Researcher: The binder covers a surface of helix, strand and loop on a nonstructural protein from Microviridae sp.

The target sequence is: MIFKIFSVYDQKAECYLPPFYLPNRNVAVRTFQDSVNNPSHAFNHHPGDYVLVELGEFDDNSASFDIYPALKSLGTAFEYITKEGQPHESQ

The starting binder, a 73-residue minibinder, is: SERERKRRRFRRKAERILRELEREGFLSPRTAASILEFYGSRPDADAARQRFRNLLLALGISRERVEALFRAN

Predicted structure:
């Protein structure tokens, strides 16, 4: 089976969070958007710092990785935040 | 088979963890269902568990919280 490989780039720390697998891009976008719109979540608190990226594919039959020559940005957390989910860092 | 029993046990644990995250507002019901179907359908439960743990970490859940979720469910 082919797994899609994703990560989140932390622009402030200049590193990628541990990669994870999901079945397709749509599930990854929905998962990211849900996290971003949770007011208790780090992605909500600093949405300009986090970028969802797609890295490639993994075939669990052959243990083969097919990593893209250039990773594919699926956008920053800012692009997925709703008005209700916007961070409120100072009260 | 033993592999099938391990897969079913993991699926139930993943379901309980995802329901808890959903109740906390961390995931929508539709997203939680998609994640459960993907990870809960894997034939290798041990690999699926490790990959599921990594997903939770990548979503910004602290290592301490992830450990607690697995312990409690």
């Amino acid at each position: 089976m082919i797994f899609k490989i994703f990560s989140v780039y932390d622009q402030k720390a200049e590193c990628y969070l541990p990669p994870f697998y999901l079945p397709n891009r749509n599930v990854a976008v929905r998962t990211f958007q849900d996290s971003v719109n949770n007011p208790s979540h780090a992605f909500n608190h600093h949405p300009g710092d986090y970028v969802l990226v797609e890295l490639g594919e993994f075939d669990d039959n052959s243990a083969s990785f097919d990593i893209y020559p250039a990773l594919k940005s699926l956008g920053t957390a800012f692009e997925y935040i709703t008005k209700e989910g916007q961070p409120h860092e100072s009260q | 088979s033993e592999r099938e029993r391990k897969r079913r046990r993991f699926r139930r644990k993943a379901e309980r963890i995802l329901r808890e995250l959903e109740r906390e507002g961390f995931l929508s019901p539709r997203t939680a269902a998609s994640i459960l179907e993907f990870y809960g359908s894997r034939p290798d439960a041990d690999a699926a568990r490790q990959r599921f743990r990594n997903l939770l970490l990548a979503l910004g859940i602290s290592r301490e919280r992830v450990e607690a979720l697995f312990r409690a469910n």

Modeller: Every structure and outcome here is computed, with no lab measurement behind it. The starting design has no reliably predicted position on the target. Each trial substitutes binder residues in the incumbent, the best design so far.

Researcher: What do S34->D and A58->V do?

Modeller: They are predicted to stabilize the complex, and this variant becomes the incumbent. Binder D34, in helix 2, lies against target V27 and forms a salt bridge with target R30. Binder V58, in helix 3, rests on target F20 and makes a backbone hydrogen bond to target H41. Either substitution could be responsible.

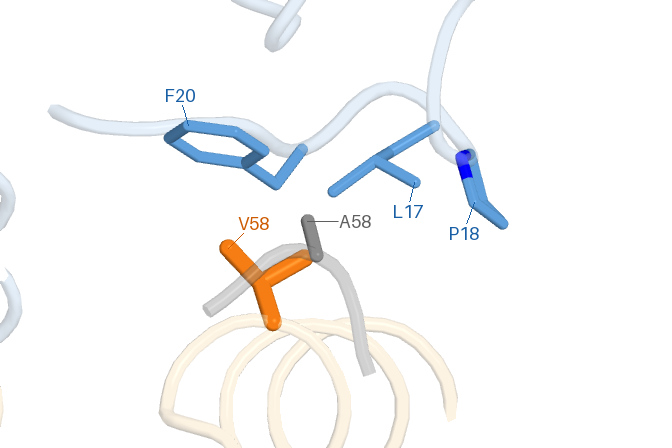
A58->V is shown with the old side chain gray, the new one orange, and target L17, P18 and F20 blue. These views use one predicted model apiece and draw its polar contacts as dashes; some don't hold up in repeat predictions, and the text doesn't count them.

Researcher: And L55->E with L59->I, both in helix 3?

Modeller: That is a large predicted loss, leaving no dependable pose. Binder L55 rests on target F20, and binder L59 makes a backbone hydrogen bond to target H41. A charge may suit the aromatic patch poorly, or isoleucine's branching may disturb the helix.

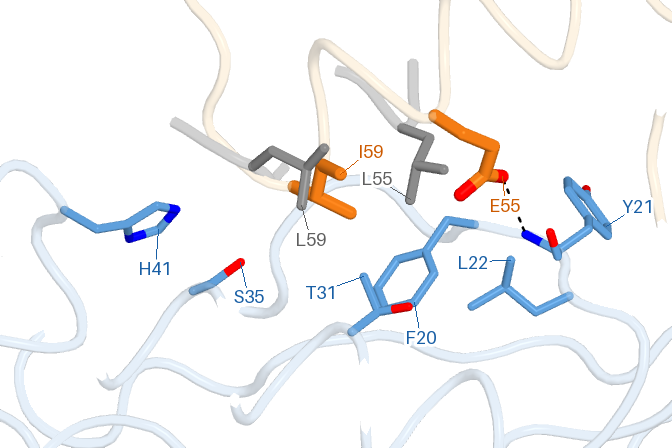
L55->E and L59->I appear with target F20, Y21, L22, T31, S35 and H41.

Researcher: What about V58->F alone?

Modeller: Predicted binding is essentially unchanged, so valine stays. The ring keeps valine's contacts and adds target V8, T31, F32 and F43, while binder L55 reaches target L22. More contact does not automatically make a better design.

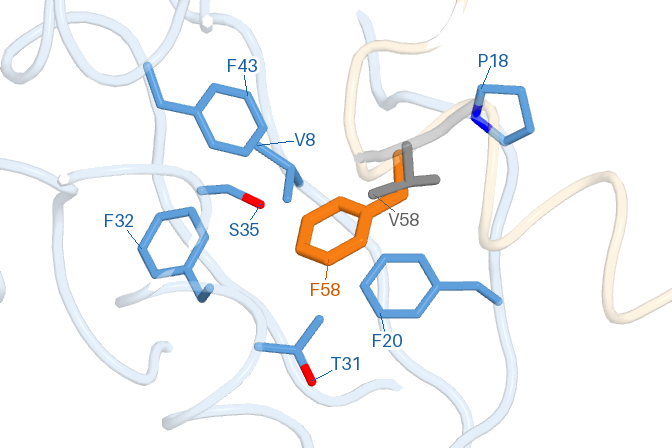
V58->F is shown among target V8, P18, F20, T31, F32, S35 and F43.

Researcher: How do F26->M and T31->S fare?

Modeller: They bring a predicted gain and both enter the incumbent. In a binder loop, phenylalanine grazes target D34, S35 and N38, and methionine only D34 and N38. In helix 2, serine keeps threonine's hydrogen bond to target D34 but loses its packing against target T31 and D34. These contacts do not explain the gain.

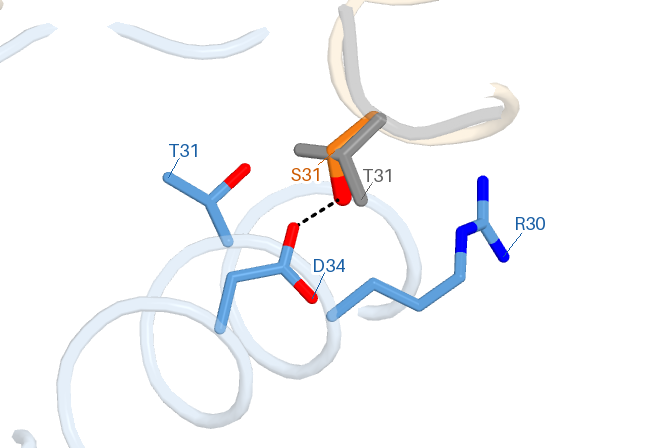
T31->S appears beside target R30, T31 and D34.

Researcher: What happens with D34->Q and L55->F?

Modeller: They are predicted to destabilize the complex severely, and its arrangement becomes uncertain. Neutral glutamine cannot reproduce the salt bridge to target R30, and phenylalanine may be too bulky for leucine's place against target F20.

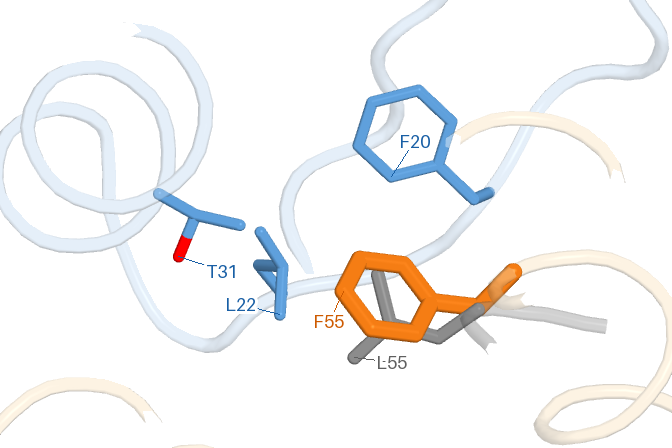
L55->F is drawn with target F20, L22 and T31.

Researcher: And L27->G, in the loop before helix 2?

Modeller: Predicted binding is sharply reduced, with no clear placement. Binder L27 only brushes target T31 and D34, so direct contact hardly explains this. Leucine may support the loop's shape, which flexible glycine could loosen.

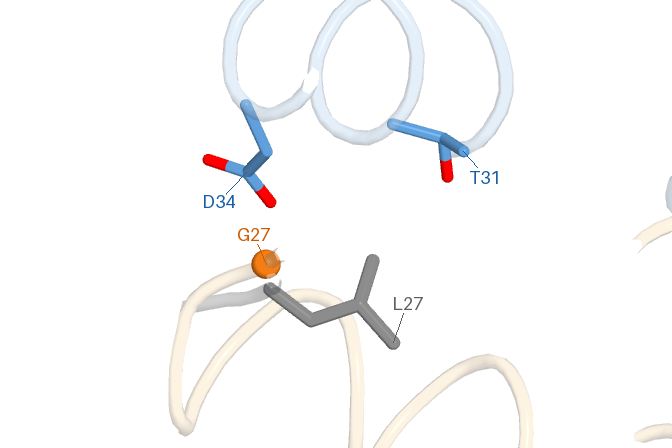
L27->G is shown near target T31 and D34.

Researcher: What of I35->S with R51->H?

Modeller: The pair is a predicted loss, though the binder keeps a pose. In helix 2, isoleucine lightly touches target L22 and T31, serine just L22. In helix 3, arginine lies against target F3 and Y21, while the shorter histidine reaches only Y21. Either lost contact could matter.

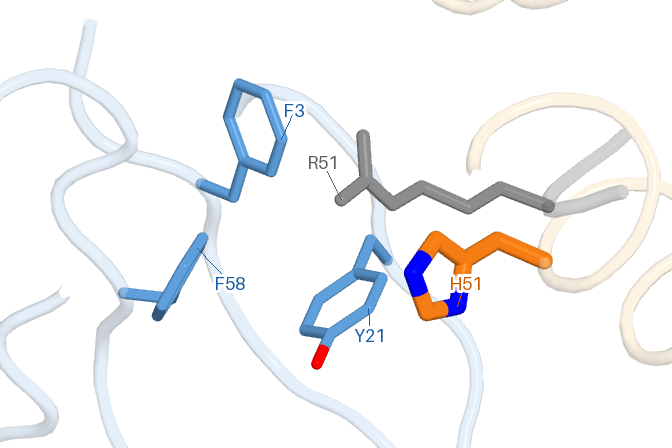
R51->H appears with target F3, Y21 and F58.

Researcher: How about L27->F with D34->Q?

Modeller: Predicted binding falls steeply, and no pose is trustworthy. Glutamine again removes the charge facing target R30, while a rigid ring may not fit the loop as leucine does.

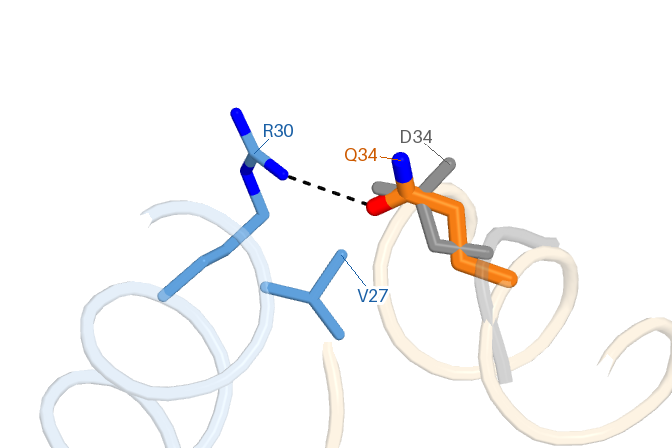
D34->Q is drawn beside target V27 and R30.

Researcher: What do R42->A and L59->K give?

Modeller: They give a large predicted loss and an unresolved pose. Binder R42, in the loop after helix 2, lies against target M1 and F3 and forms a salt bridge with target D60. Alanine has neither the reach nor the charge. Lysine also adds a charge where the binder meets target H41, so the cause is ambiguous.

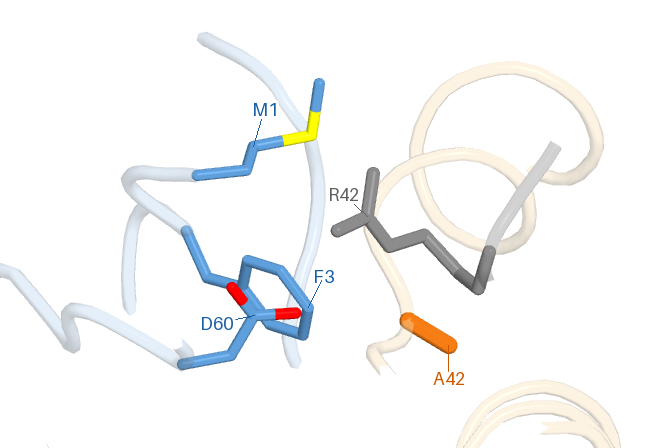
R42->A, laid onto the incumbent's pose, is shown with target M1, F3 and D60.

Researcher: And Y39->W by itself?

Modeller: It is predicted to destabilize the complex greatly, leaving placement in doubt. Binder Y39, in helix 2, hydrogen-bonds to the backbone of target Y21. Tryptophan is larger and lacks the hydroxyl, so it probably cannot preserve that geometry.

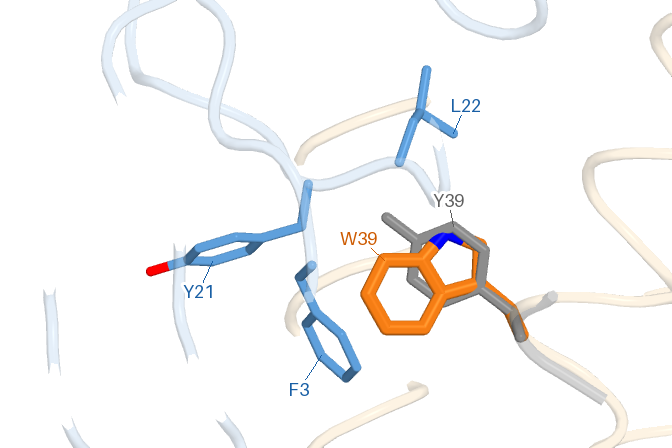
Y39->W appears near target F3, Y21 and L22.

Researcher: What about R42->E with L59->F?

Modeller: Predicted binding is much reduced, without a settled pose. Glutamate could repel target D60, which arginine attracts, and phenylalanine may crowd the approach to target H41.

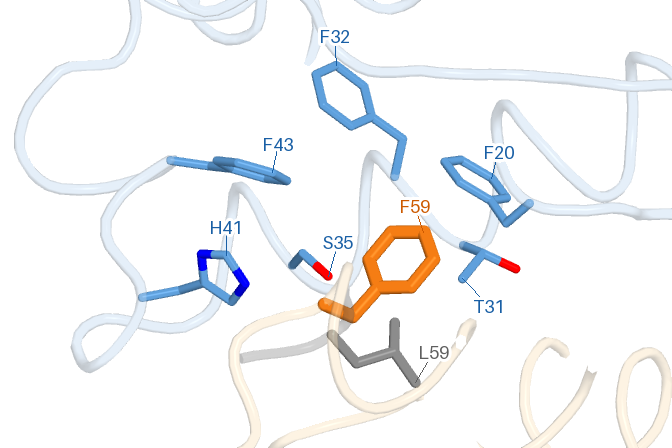
L59->F is shown among target F20, T31, F32, S35, H41 and F43.

Researcher: How does L27->F fare with F38->L?

Modeller: The predicted loss is large, and the docking unreliable. Binder F38, in helix 2, spreads across target M1, F3, Y21, L22 and P23. Leucine may cover that largely nonpolar patch less well, although the loop substitution could also be responsible.

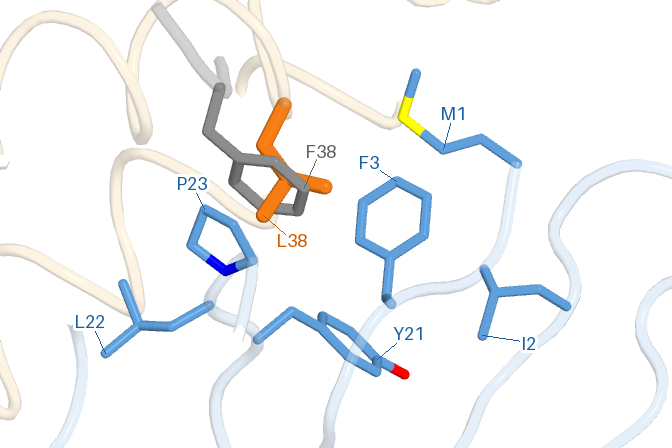
F38->L is drawn with target M1, I2, F3, Y21, L22 and P23.

Researcher: And S31->R alone?

Modeller: Predicted binding drops heavily, with no firm pose. Serine hydrogen-bonds to target D34, and arginine might seem a natural partner for that acid. But threonine and serine both fit here, suggesting room only for something small.

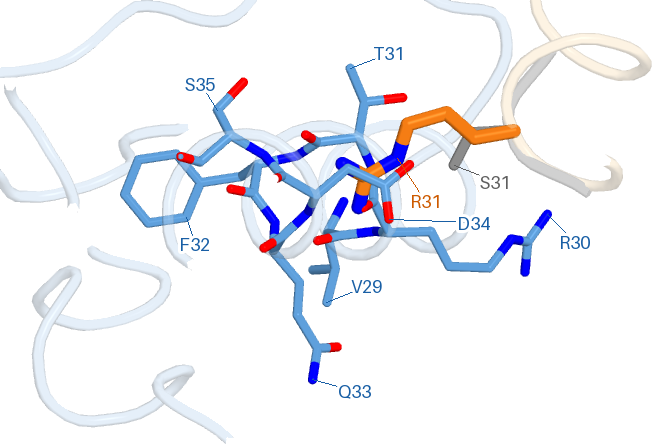
S31->R, overlaid on the incumbent's pose, appears with target residues V29 through S35.

Researcher: What happens with F38->L and Y39->F?

Modeller: Together they are predicted to destabilize the complex strongly, and the pose is indeterminate. One removes the ring covering target Y21 and its neighbours, the other the hydroxyl suited to that residue's backbone. Their effects cannot be separated.

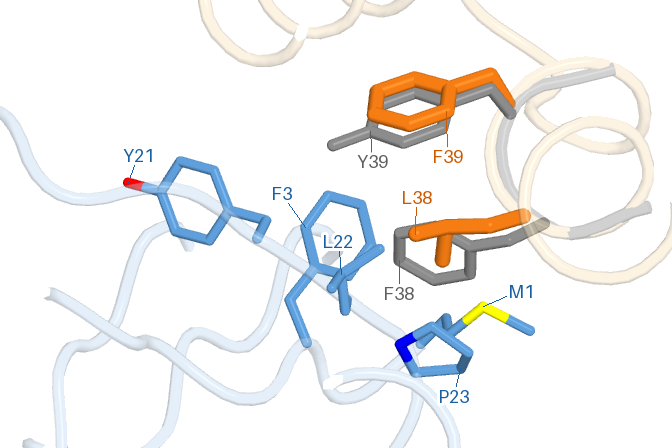
F38->L and Y39->F are laid onto the incumbent's pose beside target M1, F3, Y21, L22 and P23.

Researcher: What of S28->V with L59->S?

Modeller: This is a heavy predicted loss, with no convincing placement. Binder S28, in the loop, hydrogen-bonds to target D34 through both backbone and side chain, and valine has no hydroxyl. Serine at binder position 59 keeps the backbone atoms that bond to target H41, but may hold them in place less well.

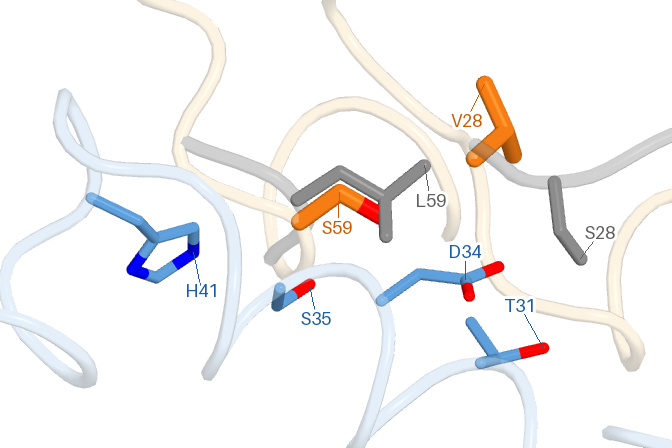
S28->V and L59->S, overlaid on the incumbent's pose, appear with target T31, D34, S35 and H41.

Researcher: And D34->Q with R42->D?

Modeller: Predicted binding is greatly reduced, and no clear arrangement emerges. The pair removes the charge partners of both target R30 and target D60, and may put an acid against the latter.

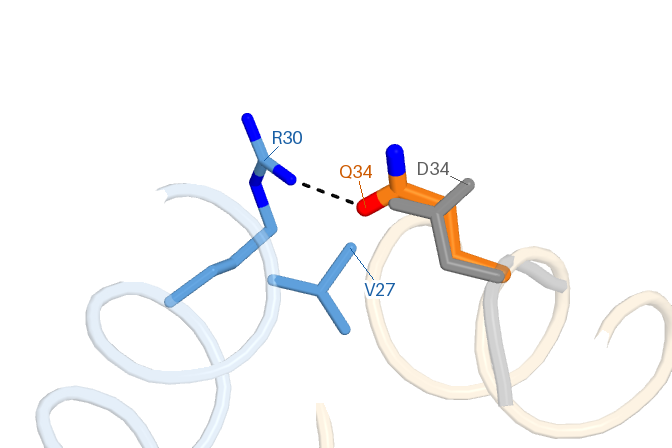
D34->Q is shown with target V27 and R30.

Researcher: How about F38->I with R42->Y?

Modeller: They are a major predicted loss, leaving the pose undefined. Both positions meet target M1 and F3. Isoleucine lacks phenylalanine's flat face, and tyrosine cannot form the salt bridge to target D60. Either may account for it.

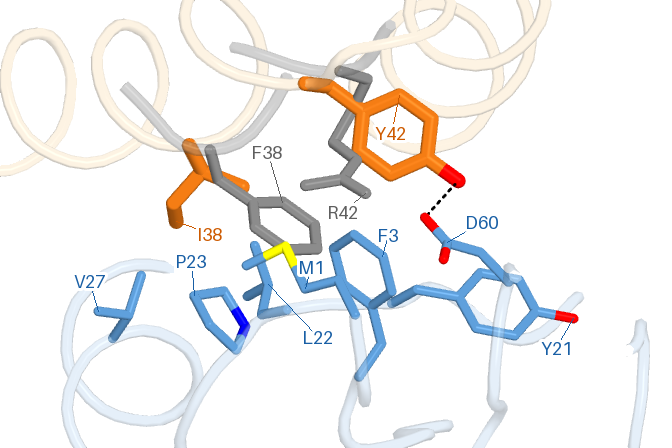
F38->I and R42->Y are drawn with target M1, F3, Y21, L22, P23, V27 and D60.

Researcher: What does V58->G do?

Modeller: It is predicted to stabilize the complex greatly and becomes the incumbent. Glycine gives up valine's packing on target F20 and the backbone bond to target H41, only skimming target V8, L17, P18, F20 and F43. Elsewhere, binder M26 now settles against target S35 and H41, and binder L55 against target L22. Removing the side chain may let the binder seat differently. Since phenylalanine matches valine, this is no simple size trend.

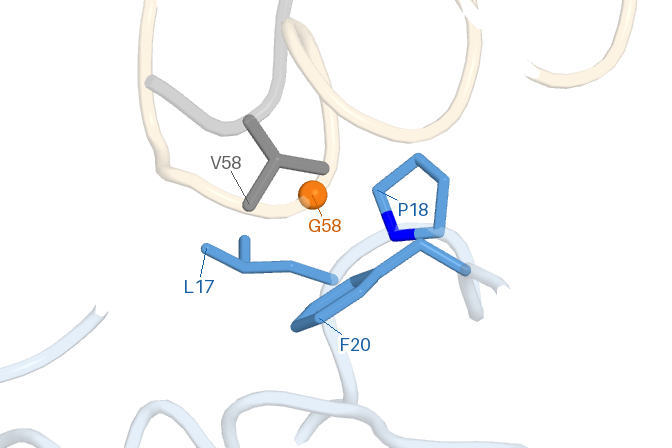
V58->G appears beside target L17, P18 and F20.

Researcher: Which design is best overall?

Modeller: This one, carrying F26->M, T31->S, S34->D and A58->G. Its interface is confidently modelled, and predicted binding is far better than at the start.

The final sequence is: SERERKRRRFRRKAERILRELEREGMLSPRSAADILEFYGSRPDADAARQRFRNLLLGLGISRERVEALFRAN

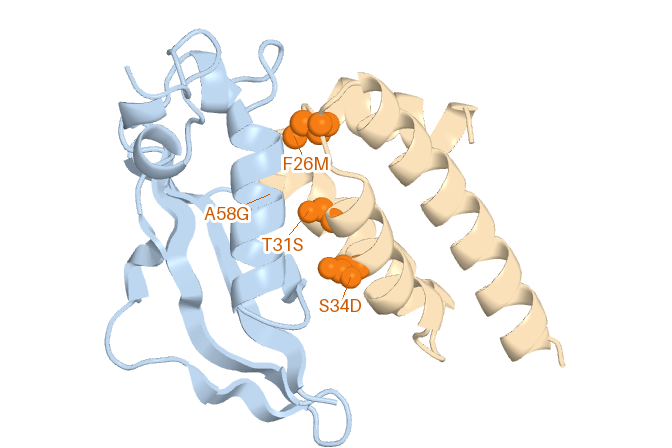
The whole final complex has the target pale blue, the binder pale orange, and side chains differing from the start as orange spheres.

Researcher: So what does this target want from a binder?

Modeller: The predictions favor nonpolar coverage bordered by specific polar partners. Binder F38 supplies a ring over target M1, F3 and Y21 through P23, with the long binder R51 alongside. Binder L55, L57 and L59 cover target F20 and L22, P18, and T31 respectively. An acid at binder 34 meets target R30, and arginine at binder 42 meets target D60. Small hydroxyl side chains at binder 28 and 31 serve target D34, while binder Y39 reaches the target backbone. Most of these preferences rest on paired substitutions or contacts alone, so they are tentative.

Single substitutions give the firmest guidance: the predictions favor glycine at binder 58, and disfavor glycine at 27, arginine at 31 and tryptophan at 39. They also suggest avoiding the loss of either salt bridge, or adding bulk merely to make more contact.